Engineer: An arginine on a helix of our target, an HTH domain-containing protein from Eubacteriales, faces both an aspartate and a lysine of a 91-residue minibinder.

The target is: MIITEILKHGRENATRADELAAKLETTPRGLRSQIMRARDAGEIILYAPGGYGGYFLPSDDPEIAQKEMSAFYHVQAARCKHGLKAIAPVARKLGIPLGQLDFESEETL

The starting binder is: SLSPAQRAELEAALRAAKAEMLAELSKERSHEEKDRAADEIYYRLAEFMVDNVVNIDFDGFFDALKRGVDEPPPLDELEREFSAVIERYFQ

Co-folded model of the target and the binder:
């Protein structure tokens, strides 16, 4: 089963993680692995927390899709920056310059 | 750039998020409950910013939310931290 064939479009149609794992006949850990592999392959899989939360594909409406992707980006970017701040003292003790961390570049694709 | 109306709505949304988080932290909550509240508050702010075409990086606000969850200072200190973050966006 392909996860992008199960997921629906739009935040309002999000599939809860437990429901998605059940549909894929996998564990919570197996679900996270499948999400990661799909994202590594370039799939855009979004997530919203809370009572209407879960995984979804961008809306079929391009204007709504842009808003959904922007909200997801800002949340995830904030998490990444927060994590970098948390490791900075350790990096200094180890002599690792944080400014040399490489991120995957679209130029290499 | 923000219009005066957009600026007022954003500031109100940030002040409401601050008040909501401080209220949650004043209660007897588990770490998991506080963390869930912080995540939901921040996602609602992200949706609000996107819906109102606000293109401001709120990393500092996220940091304050997580500090309240992980290593909470006295609430008055955290309130000042939230306020300082909000003021930075409206100078």
């Amino acid at each position: 089963m392909i996860i992008t064939e199960i997921l629906k479009h739009g935040r309002e149609n999000a599939t809860r993680a437990d429901e998605l794992a059940a549909k894929l006949e996998t564990t919570p850990r197996g679900l996270r692995s499948q999400i990661m592999r799909a994202r590594d392959a370039g799939e855009i899989i979004l997530y919203a927390p809370g009572g209407y939360g879960g995984y979804f594909l961008p809306s079929d409406d391009p204007e709504i899709a842009q808003k959904e992707m922007s909200a997801f980006y800002h949340v995830q970017a904030a998490r990444c920056k927060h994590g970098l701040k948390a490791i900075a003292p350790v990096a200094r003790k180890l002599g690792i310059p944080l400014g040399q961390l490489d991120f995957e570049s679209e130029e290499t694709l | 750039s923000l219009s005066p109306a957009q600026r007022a709505e954003l500031e109100a949304a940030l002040r409401a998020a601050k008040a909501e988080m401080l209220a949650e932290l004043s209660k007897e909550r588990s770490h998991e409950e506080k963390d869930r509240a912080a995540d939901e508050i921040y996602y609602r702010l992200a949706e609000f910013m996107v819906d109102n075409v606000v293109n401001i990086d709120f990393d500092g606000f996220f940091d304050a939310l997580k500090r309240g969850v992980d290593e909470p200072p006295p609430l008055d200190e955290l309130e000042r931290e939230f306020s300082a973050v909000i003021e930075r966006y409206f100078q």

How are substitutions in the binder judged?

Analyst: Every structure and outcome here is a computed prediction of binding, not a measurement. Each design is compared with the best so far, the parent sequence. That arginine is target Arg79, and binder helices 2 and 3 cover its helix and a nearby loop.

Engineer: With D51N, does the binder become less sticky toward the target?

Analyst: Yes, it is predicted to be far less sticky. Binder Asp51, on helix 2, only grazes target Lys67, yet asparagine leaves no reliable pose. The negative charge may matter more than that light contact suggests.

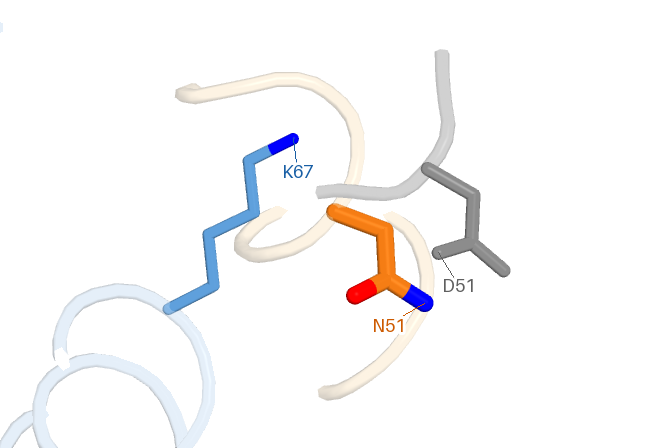
D51N beside target Lys67, with the old side chain gray, the new one orange and the target residue blue. Each close-up shows one of several predicted models, with close polar atoms joined by dashes; some don't hold up in repeat predictions, and the text doesn't count them.

Engineer: Can A46R with F62L be regarded as beneficial for engaging the target?

Analyst: No, the pair is predicted to be highly detrimental, and docking becomes uncertain. Binder Ala46 rests against target Ala71, and binder Phe62 against target Ala78, Arg79 and His82. Arginine may crowd the first spot, or leucine underfill the second.

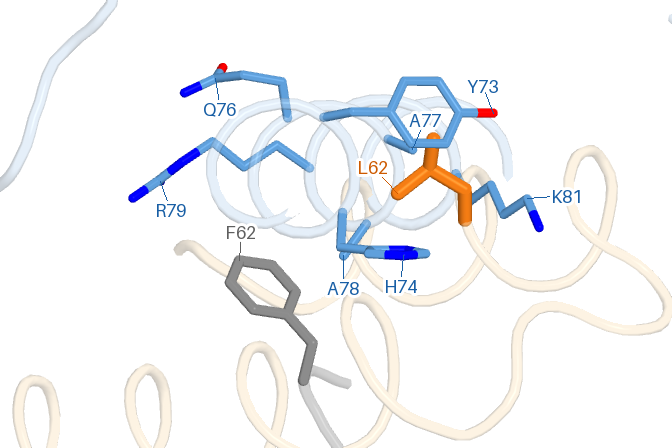
F62L laid onto the parent's pose, near target Ala78, Arg79 and Lys81.

Engineer: Does Y43F help or hurt?

Analyst: It hurts predicted binding badly. Binder Tyr43, on helix 2, lies against target Ala48, Pro49 and Val75. Removing just its hydroxyl leaves no dependable placement, which those packing contacts don't explain.

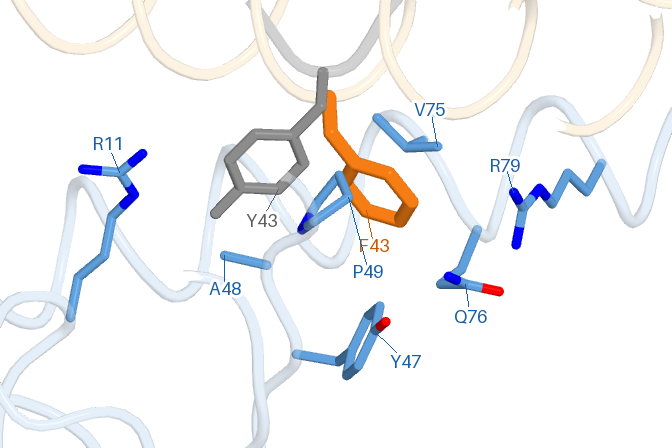
Y43F among target Arg11, Ala48, Pro49 and Val75.

Engineer: Do E47L and F62Y make the binder less sticky?

Analyst: No, it is modelled as much stickier, and both enter the parent sequence. Binder position 47 trades a salt bridge with target Arg11 for packing against target Ala71. Binder Tyr62 keeps the ring's contacts on helix 3 and adds a hydrogen bond to target Arg79, while binder Tyr43 now meets target Arg11. Either substitution could drive the gain.

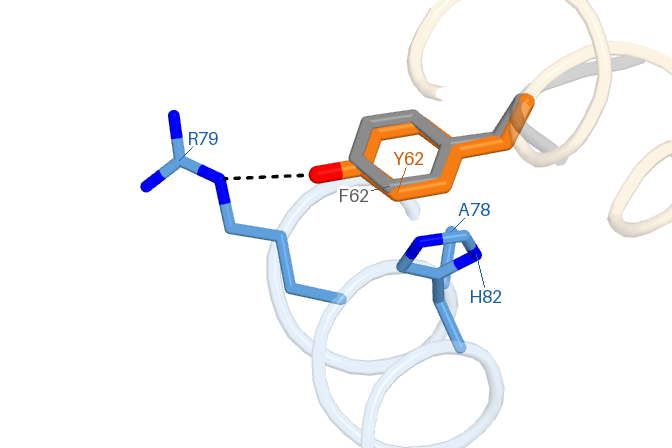
F62Y with target Ala78, Arg79 and His82.

Engineer: Is Y42V with D51Q beneficial?

Analyst: No, the prediction is strongly detrimental, with no trustworthy pose. In the parent, binder Tyr42 covers target Val75 and Ala78, and binder Asp51 now forms a salt bridge with target Lys67. Valine's shorter reach and glutamine's lack of charge are both plausible causes.

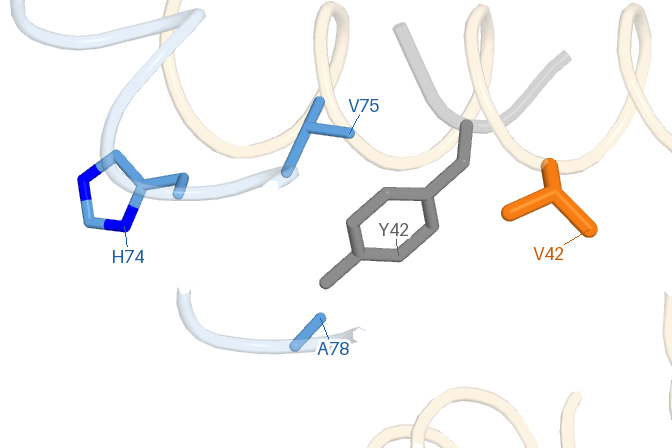
Y42V laid onto the parent's pose, near target His74, Val75 and Ala78.

Engineer: Does L47D help or hurt?

Analyst: It hurts predicted binding. Binder Asp47 forms a salt bridge with target Arg11 but gives up leucine's contact with target Ala71, and binder Asp39 leaves target Pro49. Nonpolar packing seems worth more here than a charge pair.

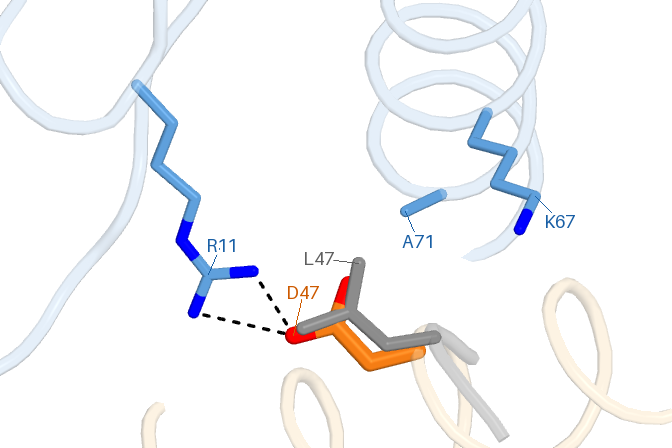
L47D with target Arg11, Lys67 and Ala71.

Engineer: With Y62L, is the binder less sticky?

Analyst: Yes, far less by prediction, and its placement is unresolved. Leucine has neither the ring that binder Tyr62 lays against target Ala78, Arg79 and His82 nor the hydroxyl that bonds to that arginine. This patch appears to prefer an aromatic.

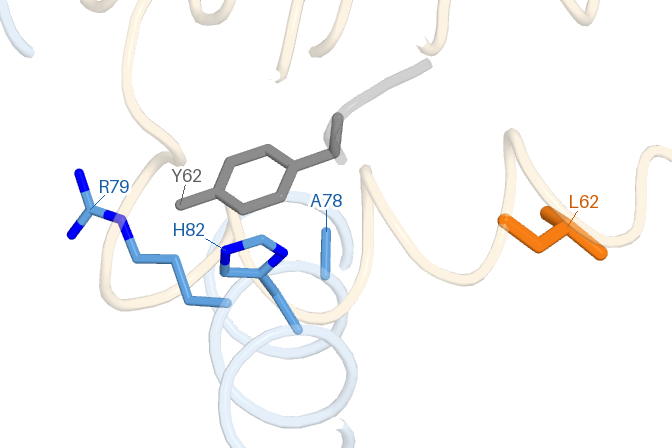
Y62L laid onto the parent's pose, beside target Ala78, Arg79 and His82.

Engineer: Can D51H with K66R be considered beneficial?

Analyst: No, it is computed to be very detrimental, and no convincing complex emerges. Binder Asp51 pairs with target Lys67, and binder Lys66 touches target His82. Losing the acid fits the earlier designs at 51, though the bulkier arginine may contribute.

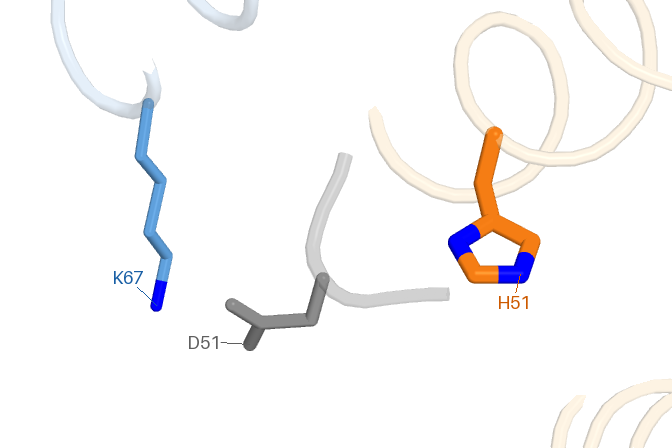
D51H laid onto the parent's pose, beside target Lys67.

Engineer: Does R36E help or hurt?

Analyst: It helps predicted binding and joins the parent sequence. Binder Arg36, on helix 2, has no lasting contact. Glutamate settles against the target loop at Tyr47, Pro49 and Gly50, hydrogen bonding to that tyrosine and the glycine's backbone. Binder Asp35 also gains a salt bridge with target Arg79. The loop seems to welcome a hydrogen-bond acceptor.

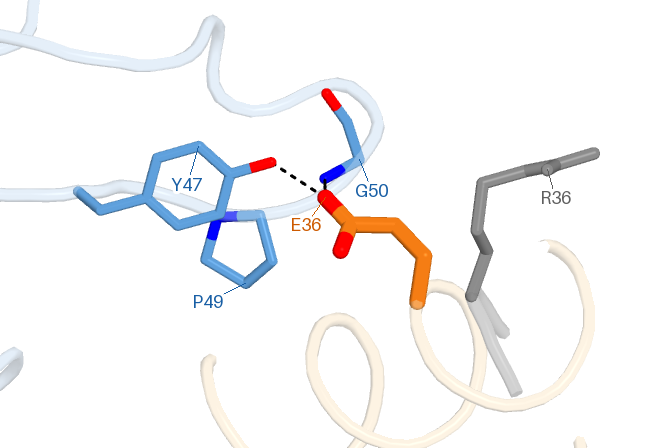
R36E with target Tyr47, Pro49 and Gly50.

Engineer: Do D39G and K66F leave the binder less sticky?

Analyst: Yes, it is expected to be much less sticky, with no settled pose. Binder Asp39 touches target Pro49 and pairs with target Arg79. Glycine removes that charge and may loosen helix 2. Binder Lys66 sits near the same arginine's positive charge, but any relief from replacing it evidently falls short.

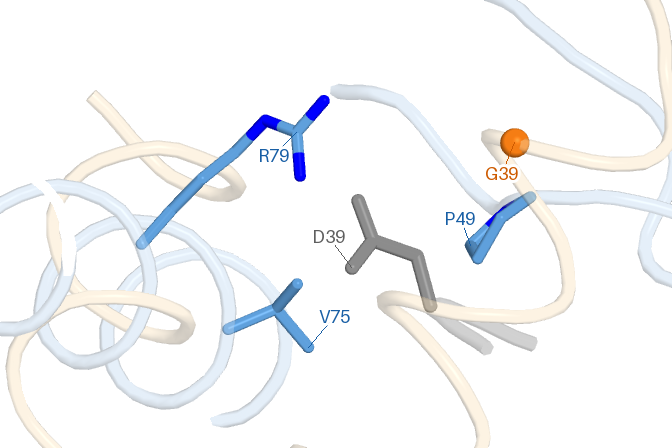
D39G laid onto the parent's pose, near target Pro49, Val75 and Arg79.

Engineer: Is Y62Q beneficial for engagement?

Analyst: No, it is predicted to be severely detrimental, leaving the docking in doubt. Glutamine can form hydrogen bonds but lacks the flat face that binder Tyr62 presents to target Ala78, Arg79 and His82. As with leucine, the missing ring is the likely problem.

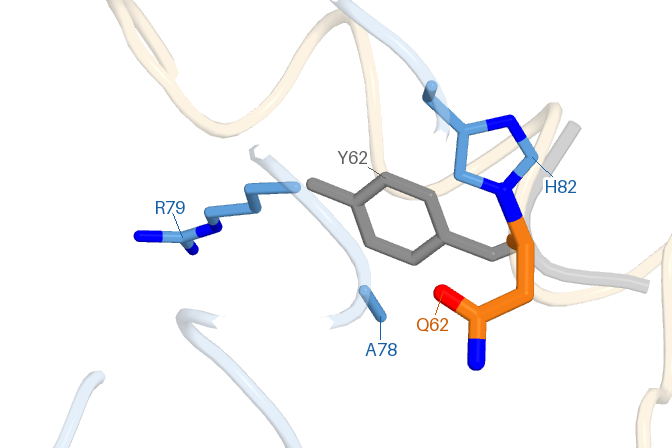
Y62Q with target Ala78, Arg79 and His82.

Engineer: Do A13L and N55T help or hurt?

Analyst: They help in the prediction, and both are carried forward. Binder position 13, on helix 1, holds no stable target contact before or after. Binder Asn55, in a loop, brushes target His74, while threonine has no consistent partner. The contacts don't account for this gain.

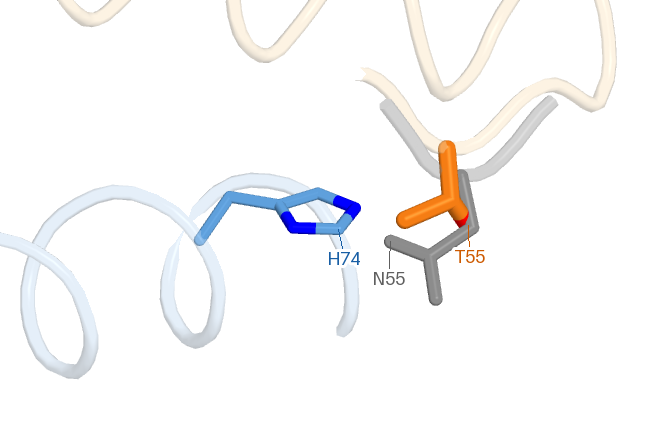
N55T near target His74.

Engineer: With V50I and D59P, does the binder become less sticky?

Analyst: Yes, it is modelled as less sticky. Binder Ile50 meets target Lys67, Ser70 and Ala71, just as valine does. Proline removes binder Asp59's salt bridge with target Lys81 and may disturb helix 3, making it the likelier cause, though neither substitution is isolated.

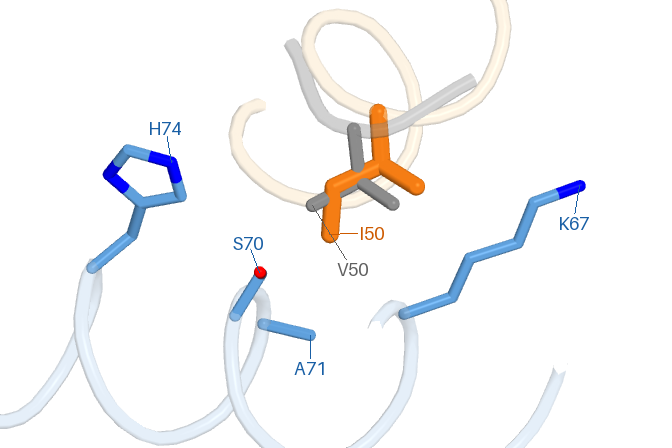
V50I with target Lys67, Ser70, Ala71 and His74.

Engineer: Can E36R with K66E be regarded as beneficial?

Analyst: No, the computed effect is heavily detrimental. Binder Glu66 replaces a like-charge encounter with a salt bridge to target Arg79. However, binder Arg36 loses glutamate's hold on the target loop, and binder Glu40 and Tyr43 part from target Tyr52. Those losses probably outweigh the new pair.

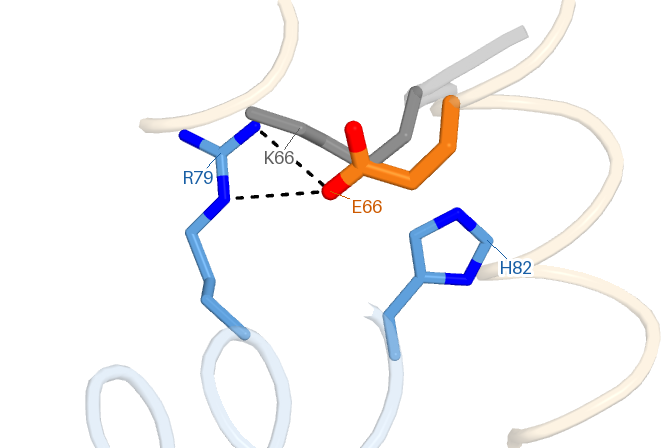
K66E with target Arg79 and His82.

Engineer: Does Y42L with V50E help or hurt?

Analyst: It greatly hurts predicted binding. Binder Leu42 keeps target Val75 but no longer reaches target Ala78. Binder Glu50 gains a hydrogen bond to target Ser70 but leaves target Ala71. Together they seem to cover the helix's nonpolar face less well.

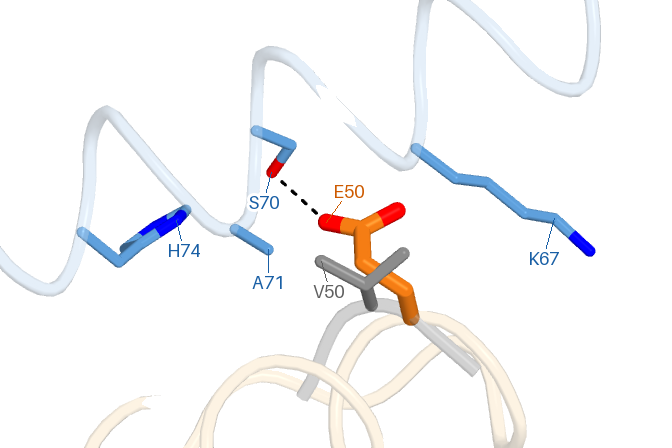
V50E with target Lys67, Ser70, Ala71 and His74.

Engineer: Do D39N and A46I make the binder less sticky?

Analyst: Yes, less sticky by prediction. Binder Ile46 adds target Val75 to alanine's contacts with target Ala71 and His74, but binder Tyr43 loses that valine. Binder Asn39 retains only target Pro49, forfeiting the salt bridge with target Arg79. Lost charge, crowding or both could be responsible.

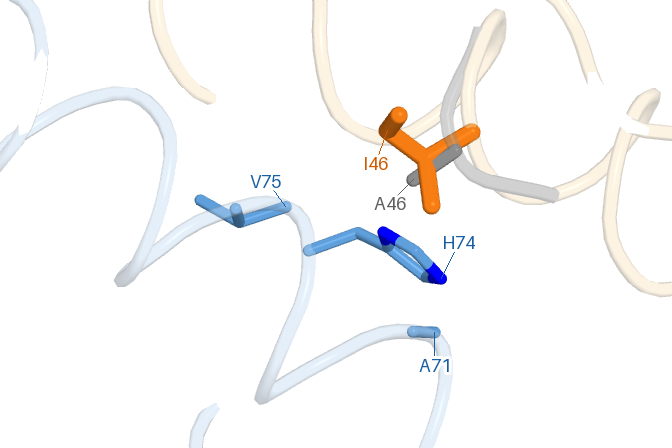
A46I with target Ala71, His74 and Val75.

Engineer: Which design ranks best overall?

Analyst: The one carrying A13L, R36E, E47L, N55T and F62Y. Its predicted binding is far better than the start's, and its interface is modelled with confidence.

Its sequence is: SLSPAQRAELEALLRAAKAEMLAELSKERSHEEKDEAADEIYYRLALFMVDNVVTIDFDGFYDALKRGVDEPPPLDELEREFSAVIERYFQ

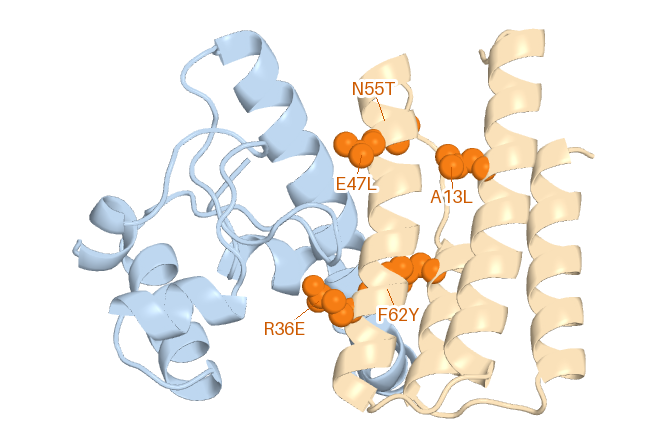
The final complex, with the target pale blue, the binder pale orange and side chains that differ from the start as orange spheres.

Engineer: What does this target want from a binder?

Analyst: The predictions favor an aromatic core: binder Tyr42 over target Val75 and Ala78, binder Tyr43 between the target's loop and helix, and binder Tyr62 against target Ala78, Arg79 and His82. At binder position 47, leucine does better than aspartate, and in the final model it meets target Tyr52.

They also favor acids around that core. Binder Glu36 holds the target loop, binder Asp35 and Asp39 pair with target Arg79, and binder Asp59 and Asp63 pair with target Lys81 and Lys85. Binder Asp51 is preferred too, although its contact comes and goes.

They disfavor losing the binder's ring at 62, hydroxyl at 43 or charge at 51, and placing arginine at 36. Shrinking 42, enlarging 46, charging 50 and neutralizing 39 or 59 also look unfavorable, though that evidence comes only from paired substitutions.